Minibinder design against a Pseudomonas surface-adhesin protein E-like domain

The starting design is a helical minibinder of 63 residues that lies across strands and loops of its target, a surface-adhesin protein E-like domain-containing protein from Pseudomonas. All structures and outcomes here are model predictions, with no experimental test behind them.

Target sequence: MTATRTPIIVCAAALPVTAMGADTPKSAQDFQDSDTWHEVFKGANDQTVSTKGAVRTDAGRYEVWFKIESPLPHICHGNAFARSPADSVICESEKRSKAESSVSYYEINCARGTSRITQSIDYNFEGEVITQSDNESAKWTRPFPDSIGEGLNRLFCKQGN

Starting binder: MSFQANLLAQAPEKNPEIQIAFLKQFFEDKPEDKEIKETLIKMVKEGKSHQDLYQEYLKMKNQ

Predicted complex (target, then binder):
């Protein structure tokens, strides 16, 4: 009489505290092979952070698109024209000059605890490109404490690779 | 190298000491931008936001 039961292995990724409302990711695999933006946490000032297209390029090495989105400028909240026509003019000027989103290609070296951004595009609130860059030789740096980059590195590097 | 993306990714909004450390690191290999670095550090000490830092960076780079 043989009774073989394999214990269920529960893989749980312990992630840093995130500000994604109720959507806390369970593991880095929730983001791999995704062709859609997936919100991973909140940044300061009601910013959101999303990832797309994460790939493992080697042991302890990851590459991923990330996006940081910002809310409308505060002067634009409510009905700026009803408050003041000058507020409406300021709001429209800020929509062109300030970044609504920043989309970047992020490379992670888990063994060293470093990362870099090799491509980025900044969009204003009217969908226009403000700046863009491409630097395949970008410097590897260690993210500072409590930064979005520290959070991204922890998300991918906790998988033991 | 995108200043905005690196500022957002590497420096928390509400810690000026870390923001200054980031600015020193970002500009370490950019001596031609020394005036920009010094202006942005002053703005951090004045409590300016990341958006304010970004707008000043763009203004100075385009001049």
């Amino acid at each position: 009489m043989t009774a073989t039961r394999t214990p269920i292995i529960v893989c749980a990724a312990a992630l840093p505290v995130t500000a994604m409302g109720a959507d806390t990711p369970k593991s880095a695999q929730d983001f791999q092979d995704s062709d859609t933006w997936h919100e991973v946490f909140k940044g300061a000032n009601d910013q959101t952070v999303s990832t797309k297209g994460a790939v493992r390029t080697d042991a302890g090495r990851y590459e991923v698109w990330f996006k940081i989105e910002s809310p409308l400028p505060h002067i634009c909240h409510g009905n700026a024209f009803a408050r003041s026509p000058a507020d409406s003019v300021i709001c429209e000027s800020e929509k062109r000059s300030k970044a609504e989103s920043s989309v970047s290609y992020y490379e992670i070296n888990c063994a060293r605890g470093t990362s870099r951004i090799t491509q980025s595009i900044d969009y204003n609130f009217e969908g226009e490109v403000i700046t863009q860059s491409d630097n395949e030789s970008a410097k590897w740096t260690r993210p500072f404490p409590d930064s979005i980059g520290e959070g991204l590195n922890r998300l991918f590097c906790k998988q033991g690779n | 190298m995108s200043f905005q993306a690196n500022l957002l990714a590497q420096a928390p909004e509400k810690n000026p000491e870390i923001q200054i450390a980031f600015l020193k690191q970002f500009f370490e290999d950019k001596p031609e931008d020394k005036e920009i670095k010094e202006t942005l550090i002053k703005m951090v000490k004045e409590g300016k936001s990341h958006q304010d830092l970004y707008q000043e960076y763009l203004k100075m780079k385009n001049q």

The binder's first helix runs over the target's strands and meets its backbone at Ser147, Ile148 and Gly149. The second helix gathers around the target's Phe144, and the fourth reaches target residues Ser97 to Ala99, Asp122, Ile130 and Thr131. Each round alters the running best, and every change is in the binder.

Round 1 combines E13F and A21L. Glu13, in a loop, hydrogen-bonds to the target's Asn45, and Ala21, in the second helix, touches its Phe144. The variant is predicted to lose affinity. It has no reliable placement on the target, so new contacts are unknown. Phenylalanine cannot make glutamate's hydrogen bond, and leucine may crowd Phe144.

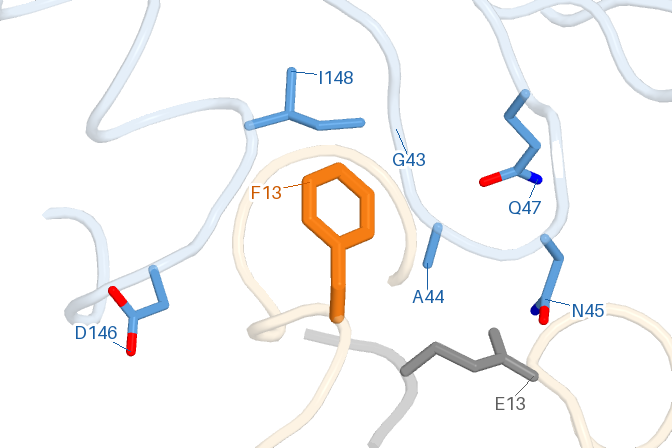
E13F near target Asn45, Gln47 and Asp146, with the old side chain gray, the new one orange and target residues blue. Throughout, dashed lines are the polar contacts of just the one model drawn; the text follows the consensus of the predictions, so the two can differ.

Round 2 makes M1L and A9H. Met1, at the chain's tip, rests against target Ala138, while Ala9, in the first helix, bonds through its backbone to target Ser147, Ile148 and Gly149. The pair is expected to lower affinity. The binding position is again uncertain. Histidine's polar ring may suit the largely hydrophobic surroundings of position 9 poorly.

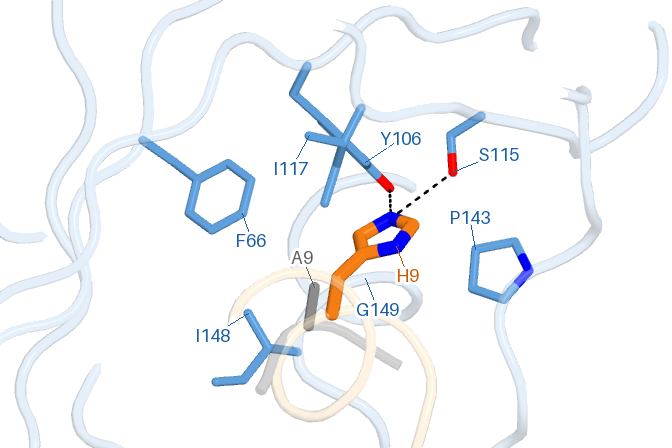
A9H with target Phe66, Tyr106, Ile117 and Ile148.

Round 3 tries Q10N and F22L. Gln10, in the first helix, hydrogen-bonds to target Thr141, and Phe22, in the second, leans on target Phe144. Checked in silico, this looks like a large downgrade. No dependable complex emerges. Both replacements are smaller, so asparagine may fall short of Thr141 and leucine may cover Phe144 less well.

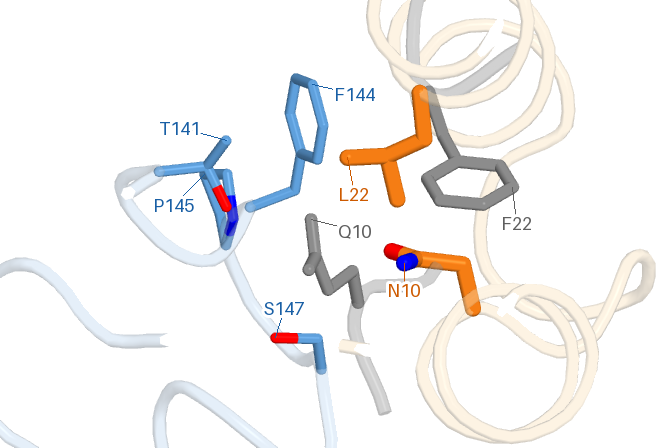
Q10N and F22L, laid onto the earlier design's pose, near target Thr141 and Phe144.

Round 4 brings S2G and A9L. Ser2 hydrogen-bonds to target Ser120 and, through its backbone, to Ser133; Ala9 makes the backbone bonds around target Ile148. The prediction places the variant above the running best, and both changes are carried forward. Gly2 retains only the Ser133 bond. Leu9 keeps the bonds to Ile148 and Gly149, drops the one to Ser147, and nestles among target Phe66, Tyr106, Ile117, Ile148 and Gly149. Binder Gln10 also gains contact with target Phe144. Filling a hydrophobic pocket is a plausible reason, though A9L is not tested alone.

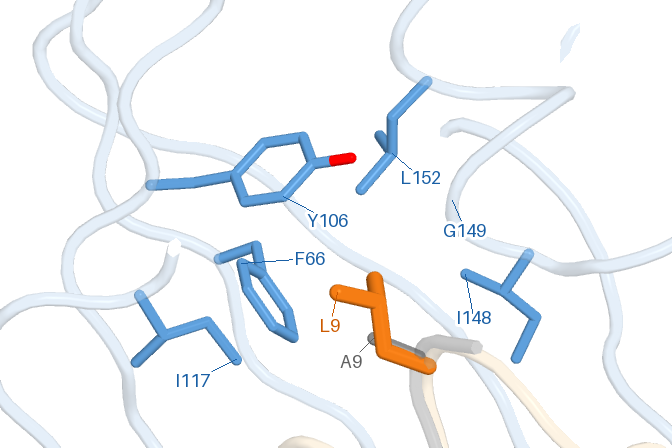
A9L among target Phe66, Tyr106, Ile117, Ile148, Gly149 and Leu152.

Round 5 pairs Q4W with Q25E. Gln4, in the first helix, touches target Asp122, and Gln25, in the second, lies against target Thr141 and Phe144. The variant gains predicted affinity and becomes the running best. Trp4 spans target Ala99 and Asp122. Glu25 keeps Thr141, leaves Phe144 and makes a backbone hydrogen bond with target Lys139. The broad ring may bury more surface, but this round cannot separate the changes.

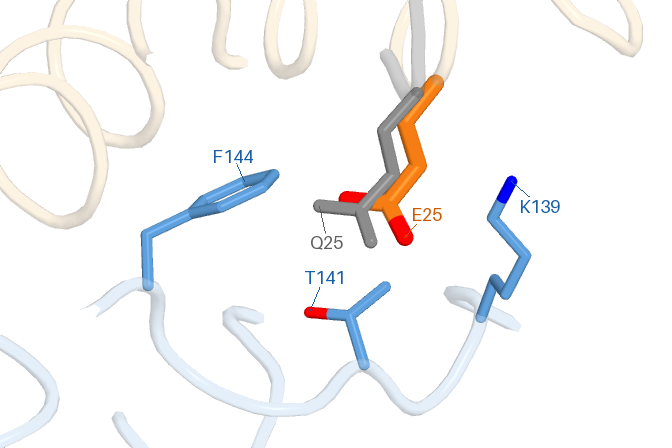
Q25E beside target Lys139, Thr141 and Phe144.

Round 6 makes L8Y, E13S, Q51E and L58K. Leu8, in the first helix, sits against target Ile68, and Glu13 grazes target Asn45. In the fourth helix, Gln51 touches target Lys98 and bonds to the Ala99 backbone, while Leu58 brushes target Ile130 and Thr131. The set is expected to lower affinity sharply. The binder finds no trustworthy position, leaving the cause open. One possibility is that glutamate cannot donate a hydrogen bond to the backbone as glutamine can.

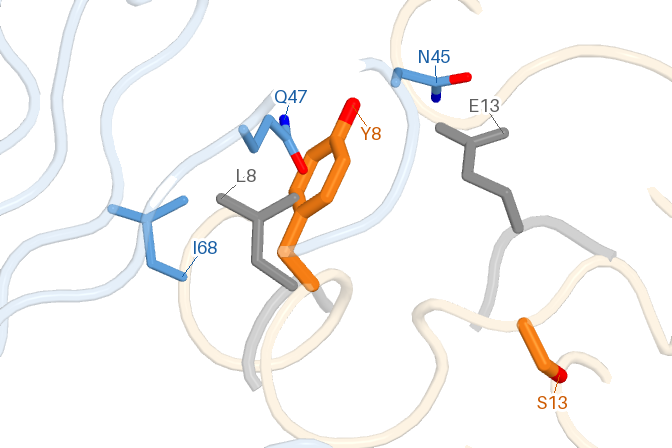
L8Y and E13S with target Asn45, Gln47 and Ile68.

Round 7 combines N6I and Y54P. Asn6, in the first helix, only skims target Ile117. Tyr54, in the fourth, lies against target Ala99, Asp122 and Ile130 and hydrogen-bonds to Asp122 and Thr131. In silico, the pair looks like a major step down. The modelled complex is unreliable. Proline removes both ring and hydroxyl and probably disturbs the helix too.

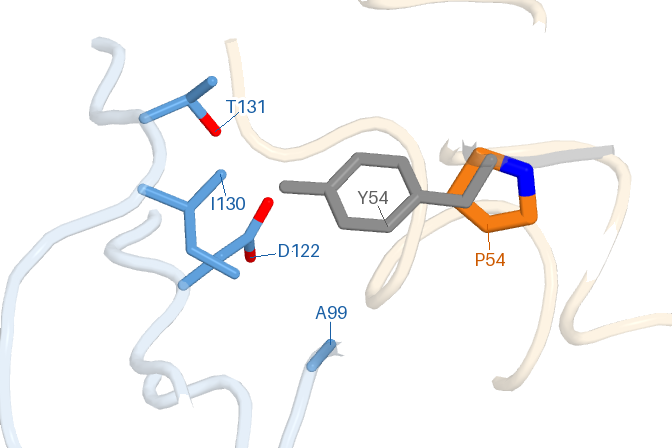
Y54P, laid onto the earlier design's pose, with target Ala99, Asp122, Ile130 and Thr131.

Round 8 tries L9I and Y54G. Leu9 fills the target's Phe66 pocket, and Tyr54 holds the patch around its Asp122 and Thr131. The computed result falls below the running best. Ile9 touches the same pocket residues, trading the Ile148 backbone bond for one to Ser147, while Gly54 makes no lasting contact. Losing the tyrosine seems the likelier cost, and a new salt bridge from binder Asp52 to target Lys98 does not rescue the variant.

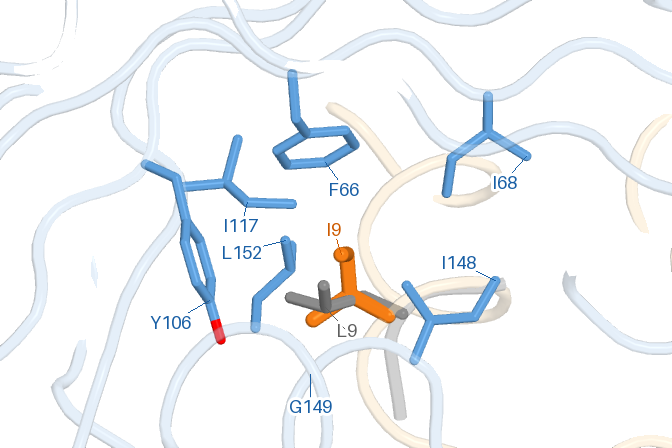
L9I among target Phe66, Tyr106, Ile117 and Ile148.

Round 9 makes E25Q and E56A. Glu25 touches target Thr141 and has the backbone bond with Lys139; Glu56, in the fourth helix, has no regular partner on the target. The variant roughly keeps its predicted affinity, and the running best stands. Gln25 returns to Thr141 and Phe144, and Ala56 stays clear of the target. Unless the changes cancel, position 25 accepts either residue, which points toward Trp4 as the source of the round 5 gain.

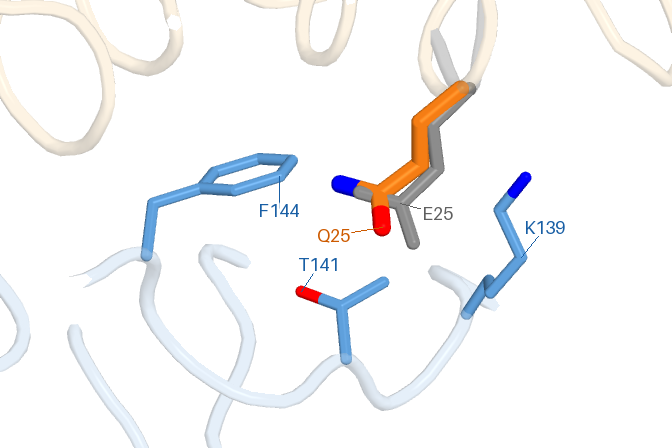
E25Q near target Lys139, Thr141 and Phe144.

Round 10 pairs L8Y with Q51N. Leu8 contacts target Ile68, and Gln51 engages target Lys98 and the Ala99 backbone. Together the changes are expected to reduce affinity greatly. Tyr8 spreads over target Gln47, Ile68 and Ile148 and hydrogen-bonds to Gln47, but the shorter Asn51 loses the Ala99 bond and hardly reaches Lys98. Binder Gln10 and Tyr54 lose contact with target Phe144 and Ile130, respectively, so the larger ring may be shifting the binder.

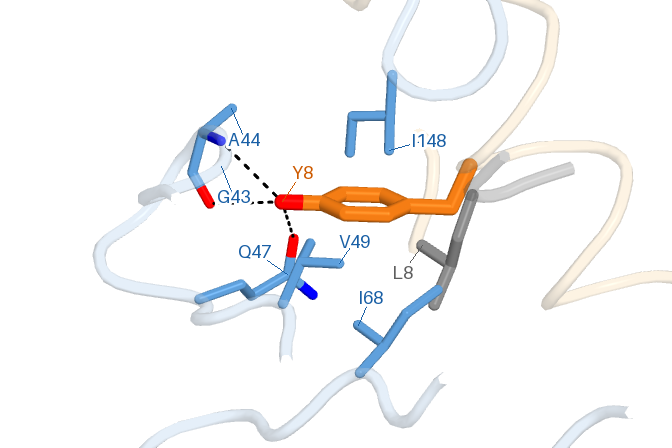
L8Y with target Gln47, Val49, Ile68 and Ile148.

Round 11 makes A5L, Q10E, E25Q and Q55R. Ala5, in the first helix, lightly contacts target Ser102, Ser104, Ile117, Ser120 and Asp122. Gln10 rests on target Phe144, Glu25 meets Lys139 and Thr141, and Gln55, in the fourth helix, bonds to the target's Ser97 backbone. The computed verdict is a steep downgrade. No convincing arrangement results. Since E25Q was tolerated in round 9, suspicion falls on added bulk at position 5 or the new charges at 10 and 55.

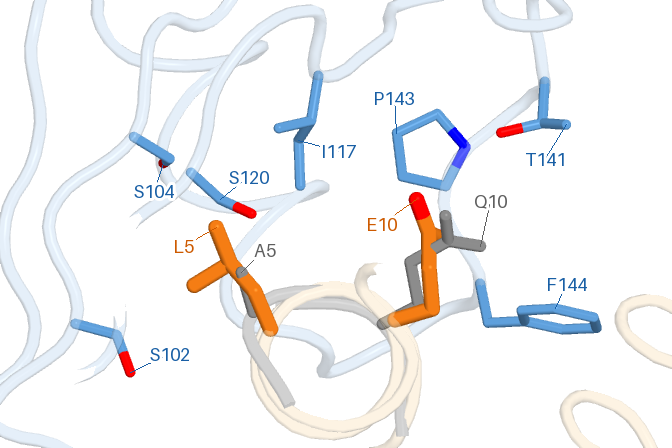
A5L and Q10E with target Ser102, Ser104, Ile117, Ser120, Thr141 and Phe144.

Round 12 tries N6H and L58W. Asn6 is in faint contact with target Ile117, as is Leu58 with target Ile130 and Thr131. The prediction puts the variant far below the running best. His6 now presses on Ile117 and Trp58 on Thr131, but binder Tyr54 loses its Thr131 hydrogen bond and its packing against Asp122, and Glu25 loses its Lys139 bond. The tryptophan may be displacing the tyrosine one helical turn away.

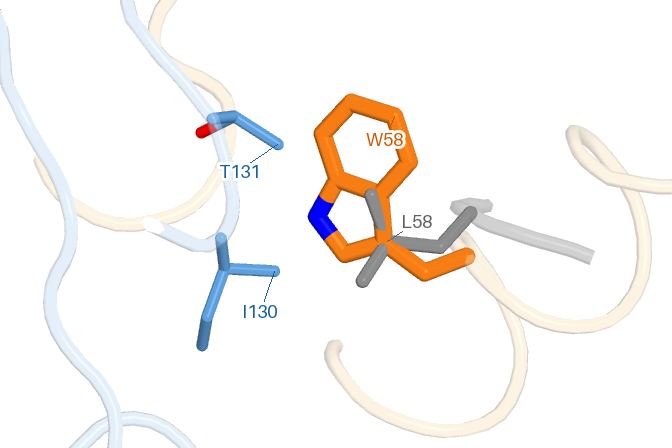
L58W beside target Ile130 and Thr131.

Round 13 combines A5D and Q10M. Ala5 sits just above the target's strands near Ser120, and Gln10 touches target Phe144. The variant loses much of its predicted affinity. Asp5 meets target Ile117 and hydrogen-bonds to Ser120, while Met10 touches Pro143 and makes a backbone bond with Phe144. However, binder Glu25 loses its contacts, and the salt bridge from binder Glu28 to target Lys139 disappears. Partly burying a charge at position 5 may also be costly.

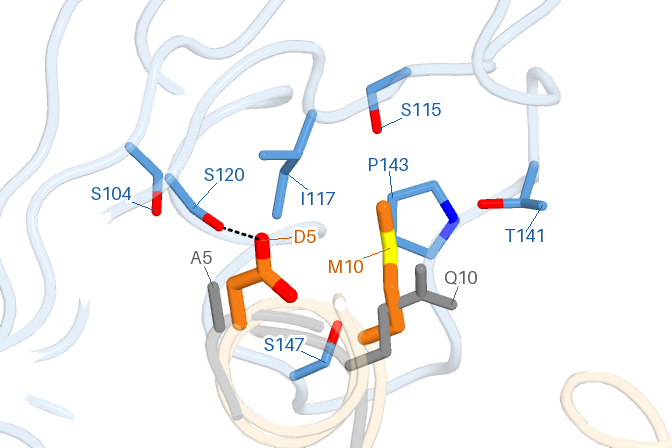
Q10M and A5D with target Ser104, Ile117, Ser120, Thr141 and Pro143.

Round 14 makes L9A, P12K, Q55Y and L58G. Leu9 occupies the target's Phe66 pocket, the loop residue Pro12 has no stable contact, Gln55 bonds to the target's Ser97 backbone, and Leu58 grazes its Ile130 and Thr131. The set is expected to cut affinity severely. Its placement is too uncertain to read. Alanine would largely vacate the pocket and glycine could loosen the fourth helix, but no single cause stands out.

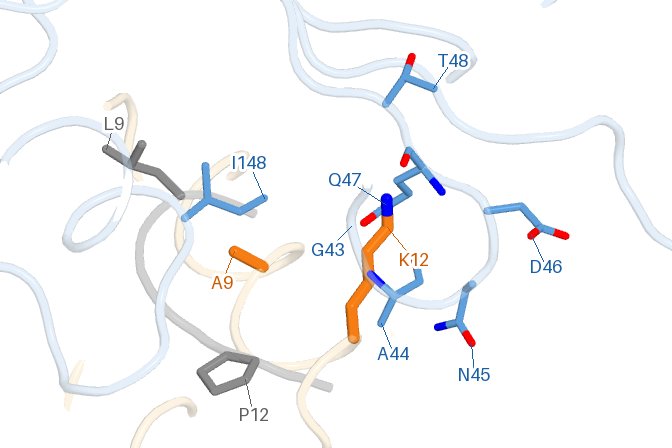
L9A and P12K, laid onto the earlier design's pose, near target Asn45, Gln47 and Ile148.

Round 15 pairs A5M with I18Y. Ala5 lightly touches the strands around target Ser102 and Ser104, and Ile18, in the second helix, lies against target Phe144. Checked in silico, the pair looks like a substantial downgrade. Met5 reaches target Phe66, Ile68, Ser102 and Ser104, and Tyr18 covers Phe144 and Pro145. Binder Leu9 trades its Ile148 backbone bond for one to Ser147, and Gln10 swaps packing against Phe144 for a backbone bond. The extra bulk may unseat the first helix.

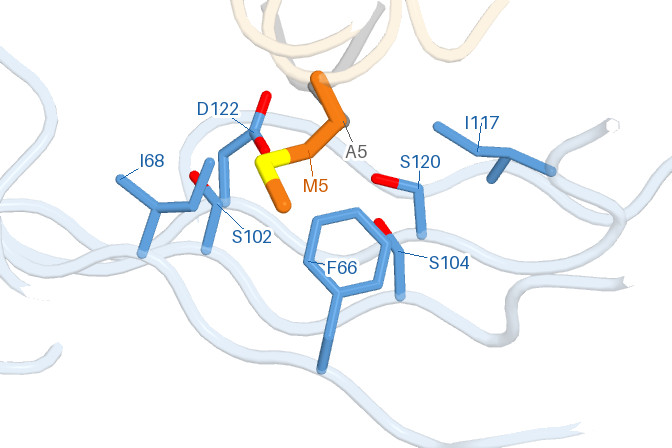
A5M among target Phe66, Ile68, Ser102 and Ser104.

Round 16 brings G2S, W4Y, E25Q and K30M. Gly2 has a backbone bond to target Ser133, Trp4 covers target Ala99 and Asp122, and Glu25 meets target Lys139 and Thr141. Lys30, in a loop, has no consistent contact. The prediction places this variant above the running best, and all four changes are kept. Ser2 hydrogen-bonds to both Ser120 and Ser133, Tyr4 adds target Ser102 to the tryptophan's contacts, Gln25 regains Phe144, and Met30 stays off the interface. Binder Phe22 also touches Phe144 again, and Glu13 bonds to target Asn45. The restored hydroxyl and slimmer ring may fit this polar surface better, though neither is isolated.

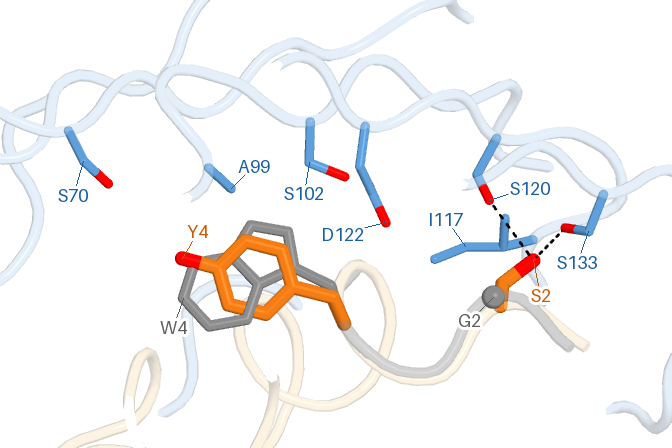
W4Y and G2S with target Ala99, Ser102, Ser120, Asp122 and Ser133.

Round 17 makes S2A, N6M, L9M and L58F. Ser2 bonds to target Ser120 and Ser133, and Leu9 fills the Phe66 pocket. Asn6 skims target Ile117, and Leu58 skims Ile130 and Thr131. The variant shows a large loss of predicted affinity. Ala2 keeps only a backbone bond to Ser133, Met6 still hardly meets Ile117, Met9 exchanges Ile117 for target Leu152, and Phe58 presses on Ile130 and Thr131. Gly2 also lacked the hydroxyl and was tolerated, so the contacts do not readily explain a drop this large.

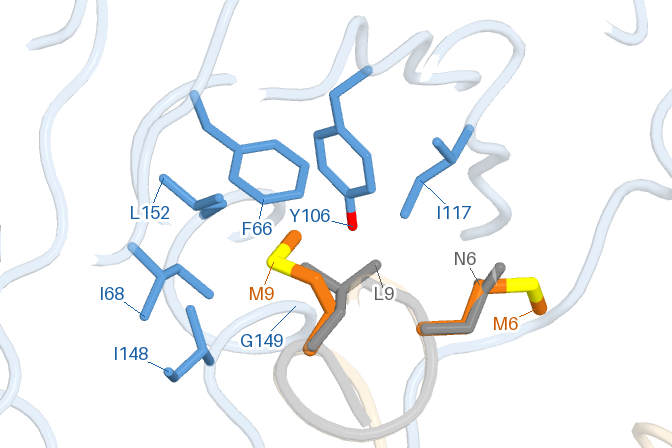
L9M and N6M with target Phe66, Tyr106, Ile117, Ile148 and Leu152.

Round 18 tries L8F and A21I. Leu8 rests against target Ile68, and Ala21 against target Phe144. The pair is expected to lower affinity considerably. Phe8 spreads across target Gln47, Val49, Ile68 and Ile148, and Ile21 still touches Phe144. Binder Gln10 and Phe22 both lose Phe144, however, and Ser2 loses its Ser133 bond. The bigger side chains probably push their neighbors off the target.

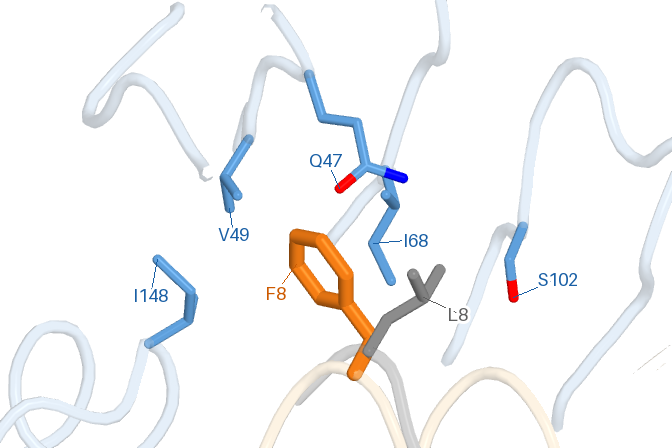
L8F with target Gln47, Val49, Ile68 and Ile148.

The best design overall is the one from round 16. It is predicted to bind far better than the start, with a confidently modelled interface. Positions 2 and 25 have reverted, so the net changes are Q4Y, A9L and K30M.

Final binder: MSFYANLLLQAPEKNPEIQIAFLKQFFEDMPEDKEIKETLIKMVKEGKSHQDLYQEYLKMKNQ

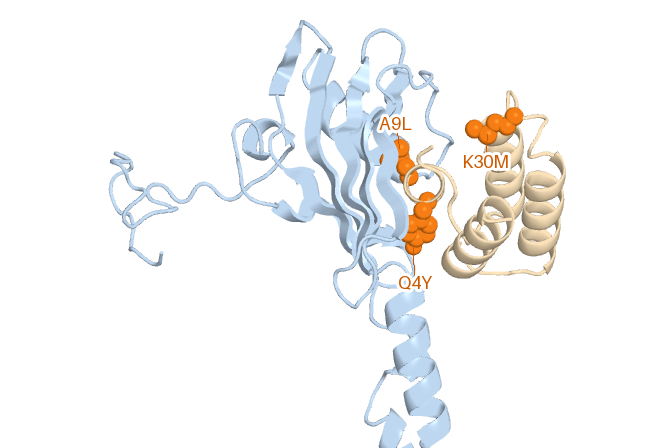
The final complex, with the target pale blue, the binder pale orange and side chains that differ from the start as orange spheres.

For this target, the predictions favor leucine at binder position 9, filling the pocket of Phe66, Tyr106, Ile117 and Ile148 while its backbone bonds to Ile148 and Gly149. They favor an aromatic ring at position 4 over target Ala99 and Asp122, and tyrosine at 54, where it both packs and hydrogen-bonds to target Asp122 and Thr131. The target's Phe144 is best surrounded by binder Gln10, Ile18, Ala21, Phe22 and Gln25, with glutamate apparently acceptable at 25. Polar side chains complete the interface: binder Ser2 to target Ser120 and Ser133, Glu13 to Asn45, Gln51 to Ala99 and Gln55 to Ser97.

The predictions disfavor anything larger than alanine at binder positions 5 and 21, aromatic rings at 8, replacement of Gln10, Gln51 or Tyr54, and changes at the lightly touching positions 6 and 58. Each of these was tried only alongside other changes, so the warnings are patterns with uncertain causes. Extra contacts at one position often come with losses elsewhere, and the favored design fills the pocket while leaving its neighbors' contacts in place.